# Shaping an antibody against a Pcc1-like subunit

The target is a Pcc1-like subunit of the KEOPS complex from Candidatus Woesearchaeota, possibly one domain of the protein.

Target sequence: MIYSAKIRIYKNPSIIYKCFSSESKNLKTDRSSYTIKKSKDYVEFDIKANDSVALRATINSITKLLTVYEKIEGLKK

Its binding site spans strands, their adjoining loops and part of a helix. The binder is an antibody Fv.

Starting design: VH: EVQLVQSGAEVKKPGASVKVSCKASGYNLSFFDIHWVRQAPGQGLEWIGGIEPYNGKTVYRRKFQGRVTMTADTSTSTVYMELSSLRSEDTAVYYCARTNGYNALGVWGQGTLVTVSS VL: DVQVTQSPSSLSASVGDRVTITCRSSQSIEDSDVPVSLSWYLHKPGKAPQLLIYEEDNRASGVPDRFSGSGSGTDFTLTISSLQPEDFATYYCMQTYGDLLTFGQGTKVEIK

Structure prediction before any mutation:
Amino acid sequence: MIYSAKIRIYKNPSIIYKCFSSESKNLKTDRSSYTIKKSKDYVEFDIKANDSVALRATINSITKLLTVYEKIEGLKK
Amino acid sequence: EVQLVQSGAEVKKPGASVKVSCKASGYNLSFFDIHWVRQAPGQGLEWIGGIEPYNGKTVYRRKFQGRVTMTADTSTSTVYMELSSLRSEDTAVYYCARTNGYNALGVWGQGTLVTVSS
Amino acid sequence: DVQVTQSPSSLSASVGDRVTITCRSSQSIEDSDVPVSLSWYLHKPGKAPQLLIYEEDNRASGVPDRFSGSGSGTDFTLTISSLQPEDFATYYCMQTYGDLLTFGQGTKVEIK
């Protein structure tokens, strides 16, 4: 069974993309992986997973890093 | 270790079809797109099309629309490209390649020579 | 359709030289409503192509640091800071535009 999910962020796509652009930072596993694309308006994560537990873990990893980004942006203000 | 291993060289007559296989190992075929690229003698690299293996969705370069079919068999970790109505200018080395997840072709098969005798 | 033009078509260089190859696209990566990227590849006869640079300036895993990419908008550059014997090959840029991929015509780097 294959689960698929997409997450789009419509803010600061170039900056967020750079946070995730290193191949060494890709959190792929045998059970899940994601790909990432950037346009002028958004950055998009496309997640694939073999099961719902792996899907949840990958979504959580992405959102935890986005939470770190949000905190850093708040400190600049 | 991620690998793409292609089927062997083929010799075809004009008007025939060819089907090249690309077997993926070291990762789940359903997680990444596969693209096909060819190089004719004395020419540069030319993109043919791509496939999302998990759902079979394809995109073809307009030049090949109507002559190319890409399919995937996730149970055997294999994608296929079939090119029909072959002509001498279709003589080329055909490569399958997987995305690196960042909009680039990170892993390549060894190539398959297809020769169309005119 | 996106057009991608490389310059020069070929060049001759010696080991140790700094080599610069440019790639120009008809479609800007800064103003696109769809996903776009630019990547660079090395290709030797009888071998599969090898990814060097992805997303304009990111070095692929295992690629030596003498290779670097730069550029934005429509103009992109691959630089080899000190050419080595194994670097004599043909180089391609490739642009993605949505679901479509377009290679430049290639730049052959030959030994002087």

Heavy- and light-chain residues are prefixed H: and L:, target residues have no prefix, and numbering is sequential along each chain. Every structure and binding effect here is predicted by computation, not measured. Each trial modifies the incumbent, the best design so far.

## Trial 1: L:V34E and L:L101N

L:V34 in CDR-L1 grazes K38 and S39, while L:L101 in CDR-L3 has no consistent target contact. What happens when both become polar?

Result: The pair is computed to be unfavorable and is dropped. No reliable pose emerges to show which change matters.

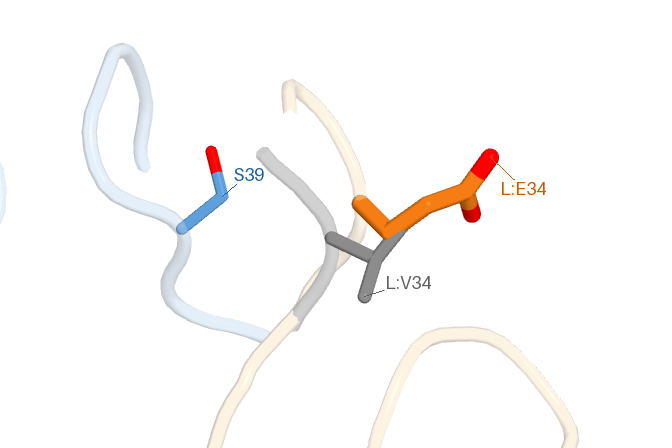
L:V34E near S39, with the old side chain gray, the new one orange and target residues blue. Here and below, any dashes link polar atoms that lie close in one sampled model; the text follows the consensus of the predictions, so the two can differ.

## Trial 2: H:Y102F

H:Y102 in CDR-H3 hydrogen-bonds to the backbone of F20 and S22 and rests against S21, E23, N26 and I36. What does removing its hydroxyl do?

Result: Tyrosine stays, as the change is computed to be unfavorable. The pose is uncertain, but phenylalanine's inability to make those bonds is a plausible cause.

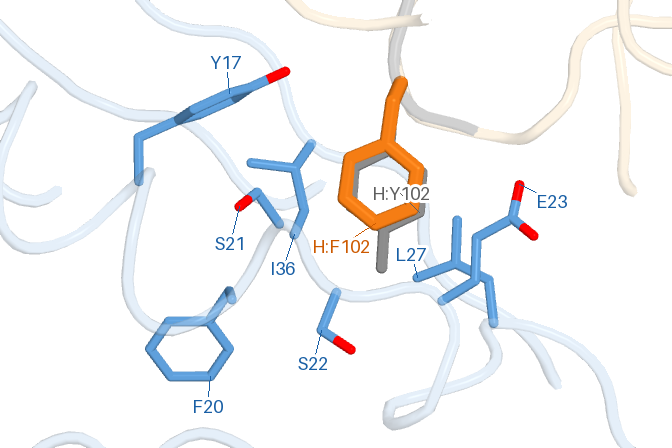
H:Y102F with Y17, F20, S21, S22, E23 and I36.

## Trial 3: L:P35D

L:P35 in CDR-L1 lies against K37. How does aspartate fare beside this lysine?

Result: It is computed to be strongly unfavorable and is discarded. Without a dependable pose, one can only suspect that proline's rigidity matters more than a possible charge pair.

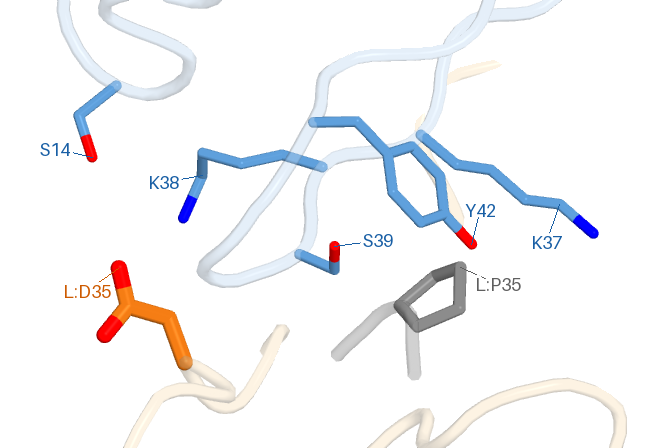
L:P35D, overlaid on the earlier pose, near K37, K38 and Y42.

## Trial 4: L:E55T

L:E55 in CDR-L2 packs against Y17 and hydrogen-bonds to it. How does the shorter, neutral threonine compare?

Result: Computed to be favorable, L:E55T enters the incumbent. Threonine keeps the packing without the bond, and H:R98 no longer sits near the like-charged K28. A compact, uncharged side chain may suit this helix better.

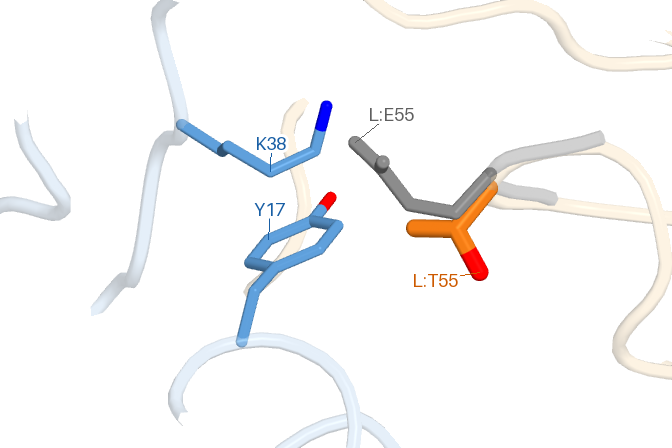
L:E55T with Y17 and K38.

## Trial 5: L:V34G

L:V34 only brushes K38 and S39. What follows from deleting its side chain?

Result: The deletion is computed to be unfavorable, so valine remains. Glycine skims S39 and Y42. Despite gains including an L:E56 salt bridge to K38, L:S32 loses its backbone bond with K40 and H:F31 leaves N50. Glycine may loosen the loop.

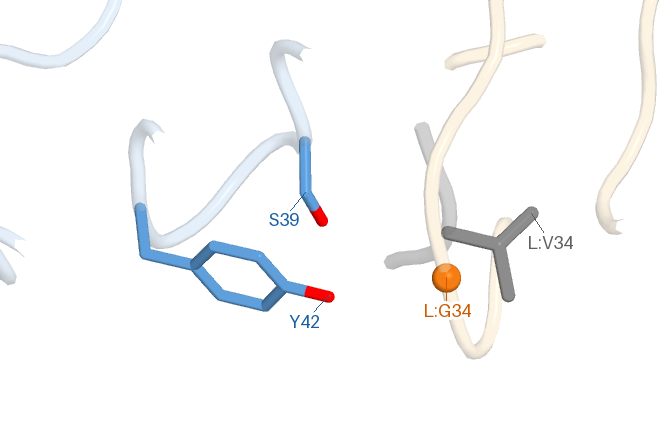
L:V34G beside S39 and Y42.

## Trial 6: H:F32H

H:F32 in CDR-H1 rests on S33 and T35. What does a polar ring do here?

Result: The effect is computed to be neutral, and the incumbent stands. Histidine hydrogen-bonds to S33, perhaps offsetting the lost packing.

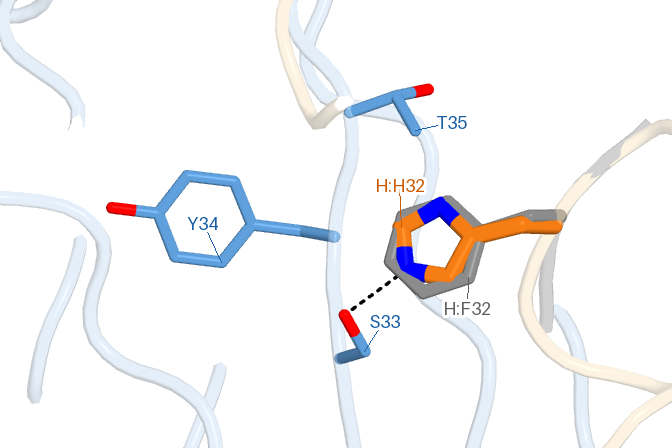
H:F32H with S33, Y34 and T35.

## Trial 7: L:Y54R

In the incumbent, framework residue L:Y54 makes only glancing contact with S21. How does arginine fare?

Result: This change is computed to be favorable and is carried forward. Arginine hydrogen-bonds to the S21 backbone, probably helped by its reach and multiple donors. H:N103 gains packing with T35 and L:T55 with S21, while H:F32 leaves T35 and H:Y102 loses its F20 bond.

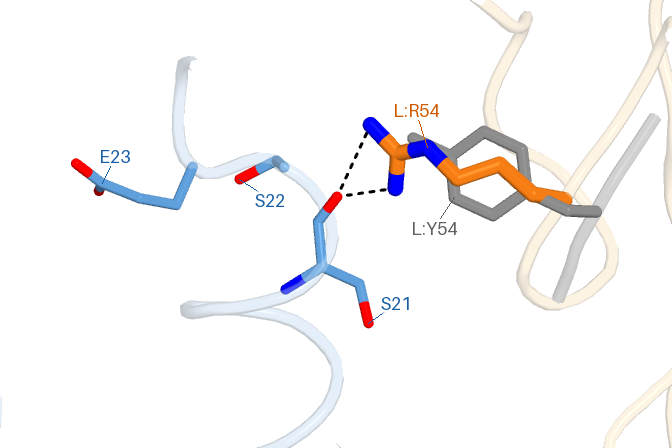
L:Y54R near S21, S22 and E23.

## Trial 8: H:F31R and L:I29D

H:F31 in CDR-H1 nestles among R31, S32, S33, K48, A49 and N50. The backbone of L:I29 in CDR-L1 hydrogen-bonds to K38. What if both become charged?

Result: The pair is rejected, being computed to be strongly unfavorable. Arginine bonds to the T29 and D30 backbone but packs less broadly, and aspartate merely grazes K38. Lost aromatic packing, positive charge near R31 and K48, or the missing K38 bond could each contribute.

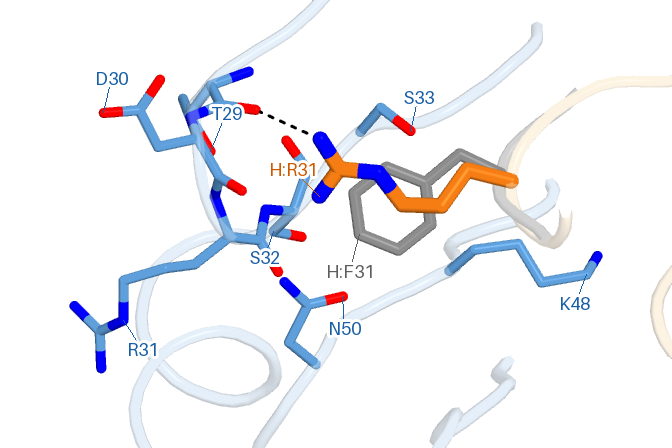
H:F31R among T29, D30, R31, S32 and K48.

## Trial 9: H:N103G and L:N58I

H:N103 in CDR-H3 lies against T35 and K37, while L:N58 in CDR-L2 skims S21 and S22. What do glycine and isoleucine bring?

Result: Together they are computed to be strongly unfavorable, leaving the incumbent unchanged. Glycine makes no lasting contact, isoleucine brushes S21, and H:Y102 loses a bond to the E23 backbone. A floppier CDR-H3 may be responsible, though neither change is isolated.

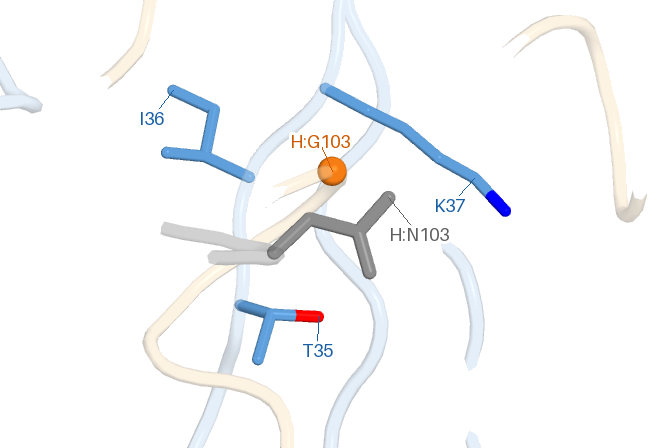
H:N103G with T35, I36 and K37.

## Trial 10: L:E30Y

L:E30 in CDR-L1 scarcely reaches K40. What difference does tyrosine make?

Result: Essentially none is computed, so glutamate stays. Tyrosine finds no steady partner, suggesting a peripheral position.

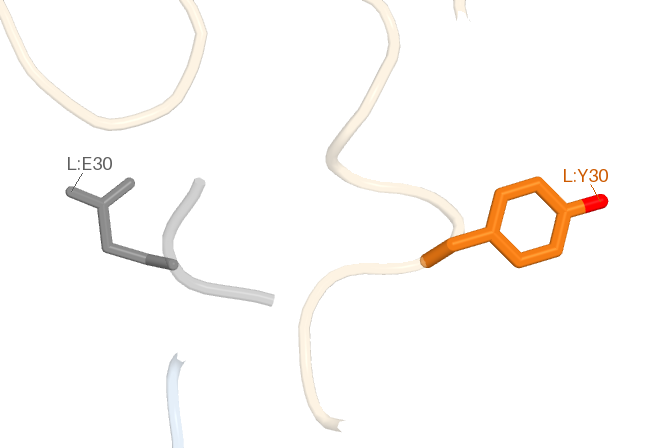
L:E30Y, with the old binder overlaid on the new pose and no target residue close enough to draw.

## Trial 11: H:S30R and L:S32K

H:S30 in CDR-H1 contacts I2, and L:S32 in CDR-L1 pairs backbone to backbone with K40. How do long, positive side chains compare?

Result: They are computed to be strongly unfavorable, and both serines remain. Arginine still touches I2. Lysine lies against K40 and D41, its backbone now bonding to S39, while the L:R54 bond to S21 and the H:Y102 bond to E23 disappear. Extra positive charge near this lysine-rich surface may shift the fit.

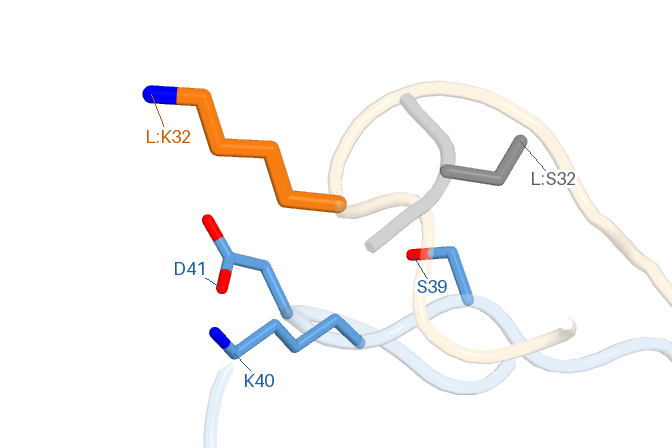
L:S32K near S39, K40 and D41, with the old binder overlaid on the new pose.

## Trial 12: L:V36S and L:N58I

L:V36 in CDR-L1 shares a backbone hydrogen bond with K38, and L:N58 lightly touches S21 and S22. What happens with serine and isoleucine?

Result: The combination is computed to be favorable and becomes the incumbent. Serine keeps the backbone bond, and isoleucine grazes S21. L:R54 and L:T55 gain hydrogen bonds to Y17 and L:E56 forms a salt bridge with K38, which may outweigh packing lost at T35 and S21. Neither change earns sole credit, but isoleucine's presence here points toward H:N103G as the liability in trial 9.

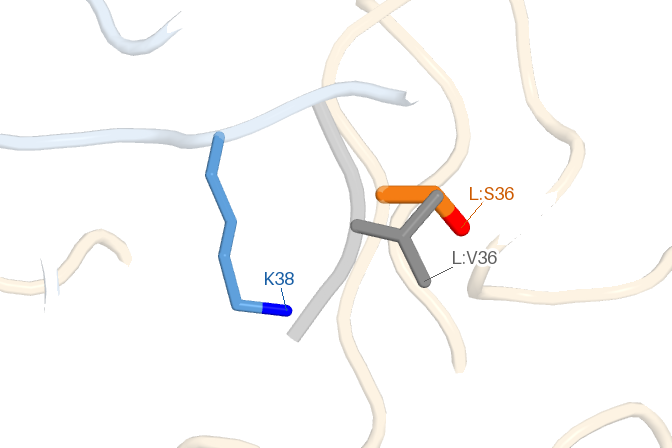
L:V36S beside K38.

## Trial 13: H:N103Y and L:E30R

H:N103 now packs only against K37, and L:E30 brushes K40. What do larger residues do?

Result: The computed outcome is about even, so neither is adopted. Tyrosine covers T35 and K37, while arginine just reaches K40. The added packing brings no evident benefit.

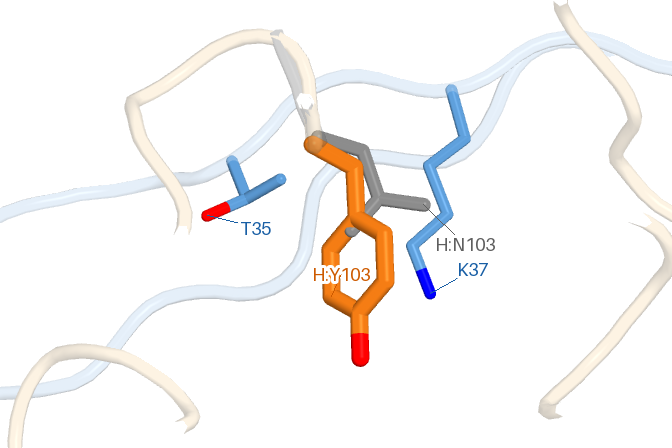
H:N103Y with T35 and K37.

## Trial 14: L:D31E

L:D31 in CDR-L1 has marginal contact with K40. Does lengthening the acid matter?

Result: It is computed to be neutral, and aspartate stays. Glutamate's contact is equally marginal, which probably explains the tie.

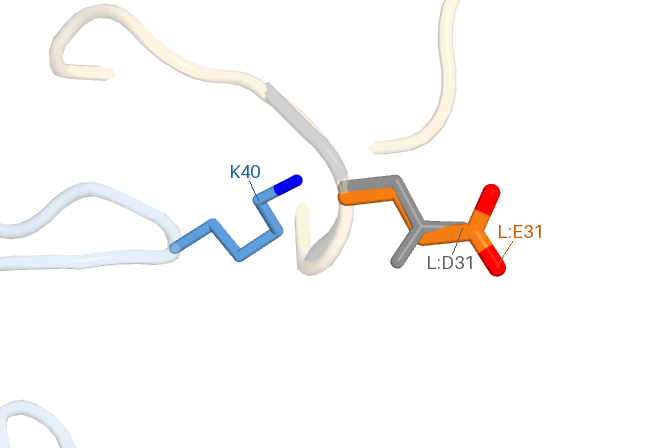
L:D31E near K40.

## Trial 15: L:D33L and L:V34F

In CDR-L1, L:D33 sits near the like-charged D41, and L:V34 skims K38, S39 and Y42. How do two bulky hydrophobic residues fare?

Result: With no clear computed difference, the incumbent holds. Leucine removes the charge opposition, but both new residues only graze the target, perhaps too lightly to help.

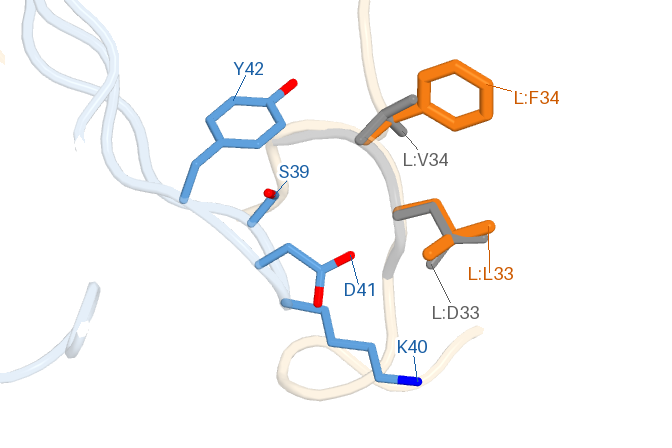
L:D33L and L:V34F with S39, K40, D41 and Y42.

## The design with L:V36S, L:Y54R, L:E55T and L:N58I

The best design comes from trial 12. It is computed to be far more favorable than the start, with a confidently predicted interface.

Final design: VH: EVQLVQSGAEVKKPGASVKVSCKASGYNLSFFDIHWVRQAPGQGLEWIGGIEPYNGKTVYRRKFQGRVTMTADTSTSTVYMELSSLRSEDTAVYYCARTNGYNALGVWGQGTLVTVSS VL: DVQVTQSPSSLSASVGDRVTITCRSSQSIEDSDVPSSLSWYLHKPGKAPQLLIRTEDIRASGVPDRFSGSGSGTDFTLTISSLQPEDFATYYCMQTYGDLLTFGQGTKVEIK

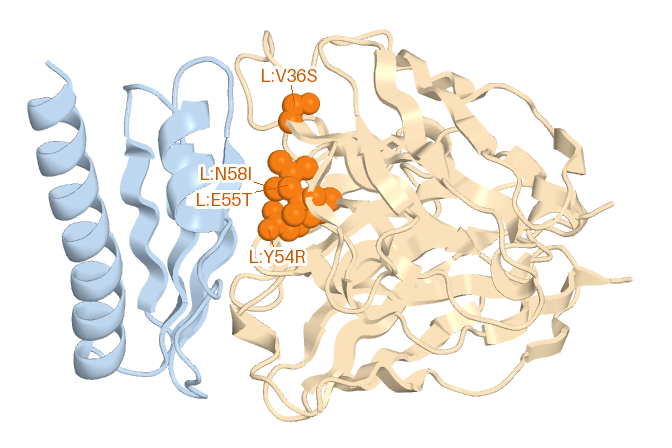
The final complex, with the target pale blue, the binder pale orange and changed side chains as orange spheres.

## What this target wants

The predictions favor backbone pairing along the target's strand and following loop: H:G101 with I36, L:S36 with K38, and L:S32 with K40. Around this, they favor an aromatic ring at H:F31, proline at L:P35 and tyrosine at H:Y102, although that tyrosine's early hydrogen bonds do not persist. Asparagine or tyrosine at H:103 can cover K37.

Near Y17 and S21, they favor a long hydrogen-bond donor at L:54 and a small, neutral polar residue at L:55, with acidic L:E56 meeting K38.

The changes tried at L:E30, L:D31 and H:F32 make little predicted difference. The predictions argue against glycine at L:34, aspartate at L:35 and phenylalanine at H:102. Less certainly, because the changes come in pairs, they also discourage glycine at H:103, positive charge at H:30, H:31 or L:32, and acids at L:29 or L:34.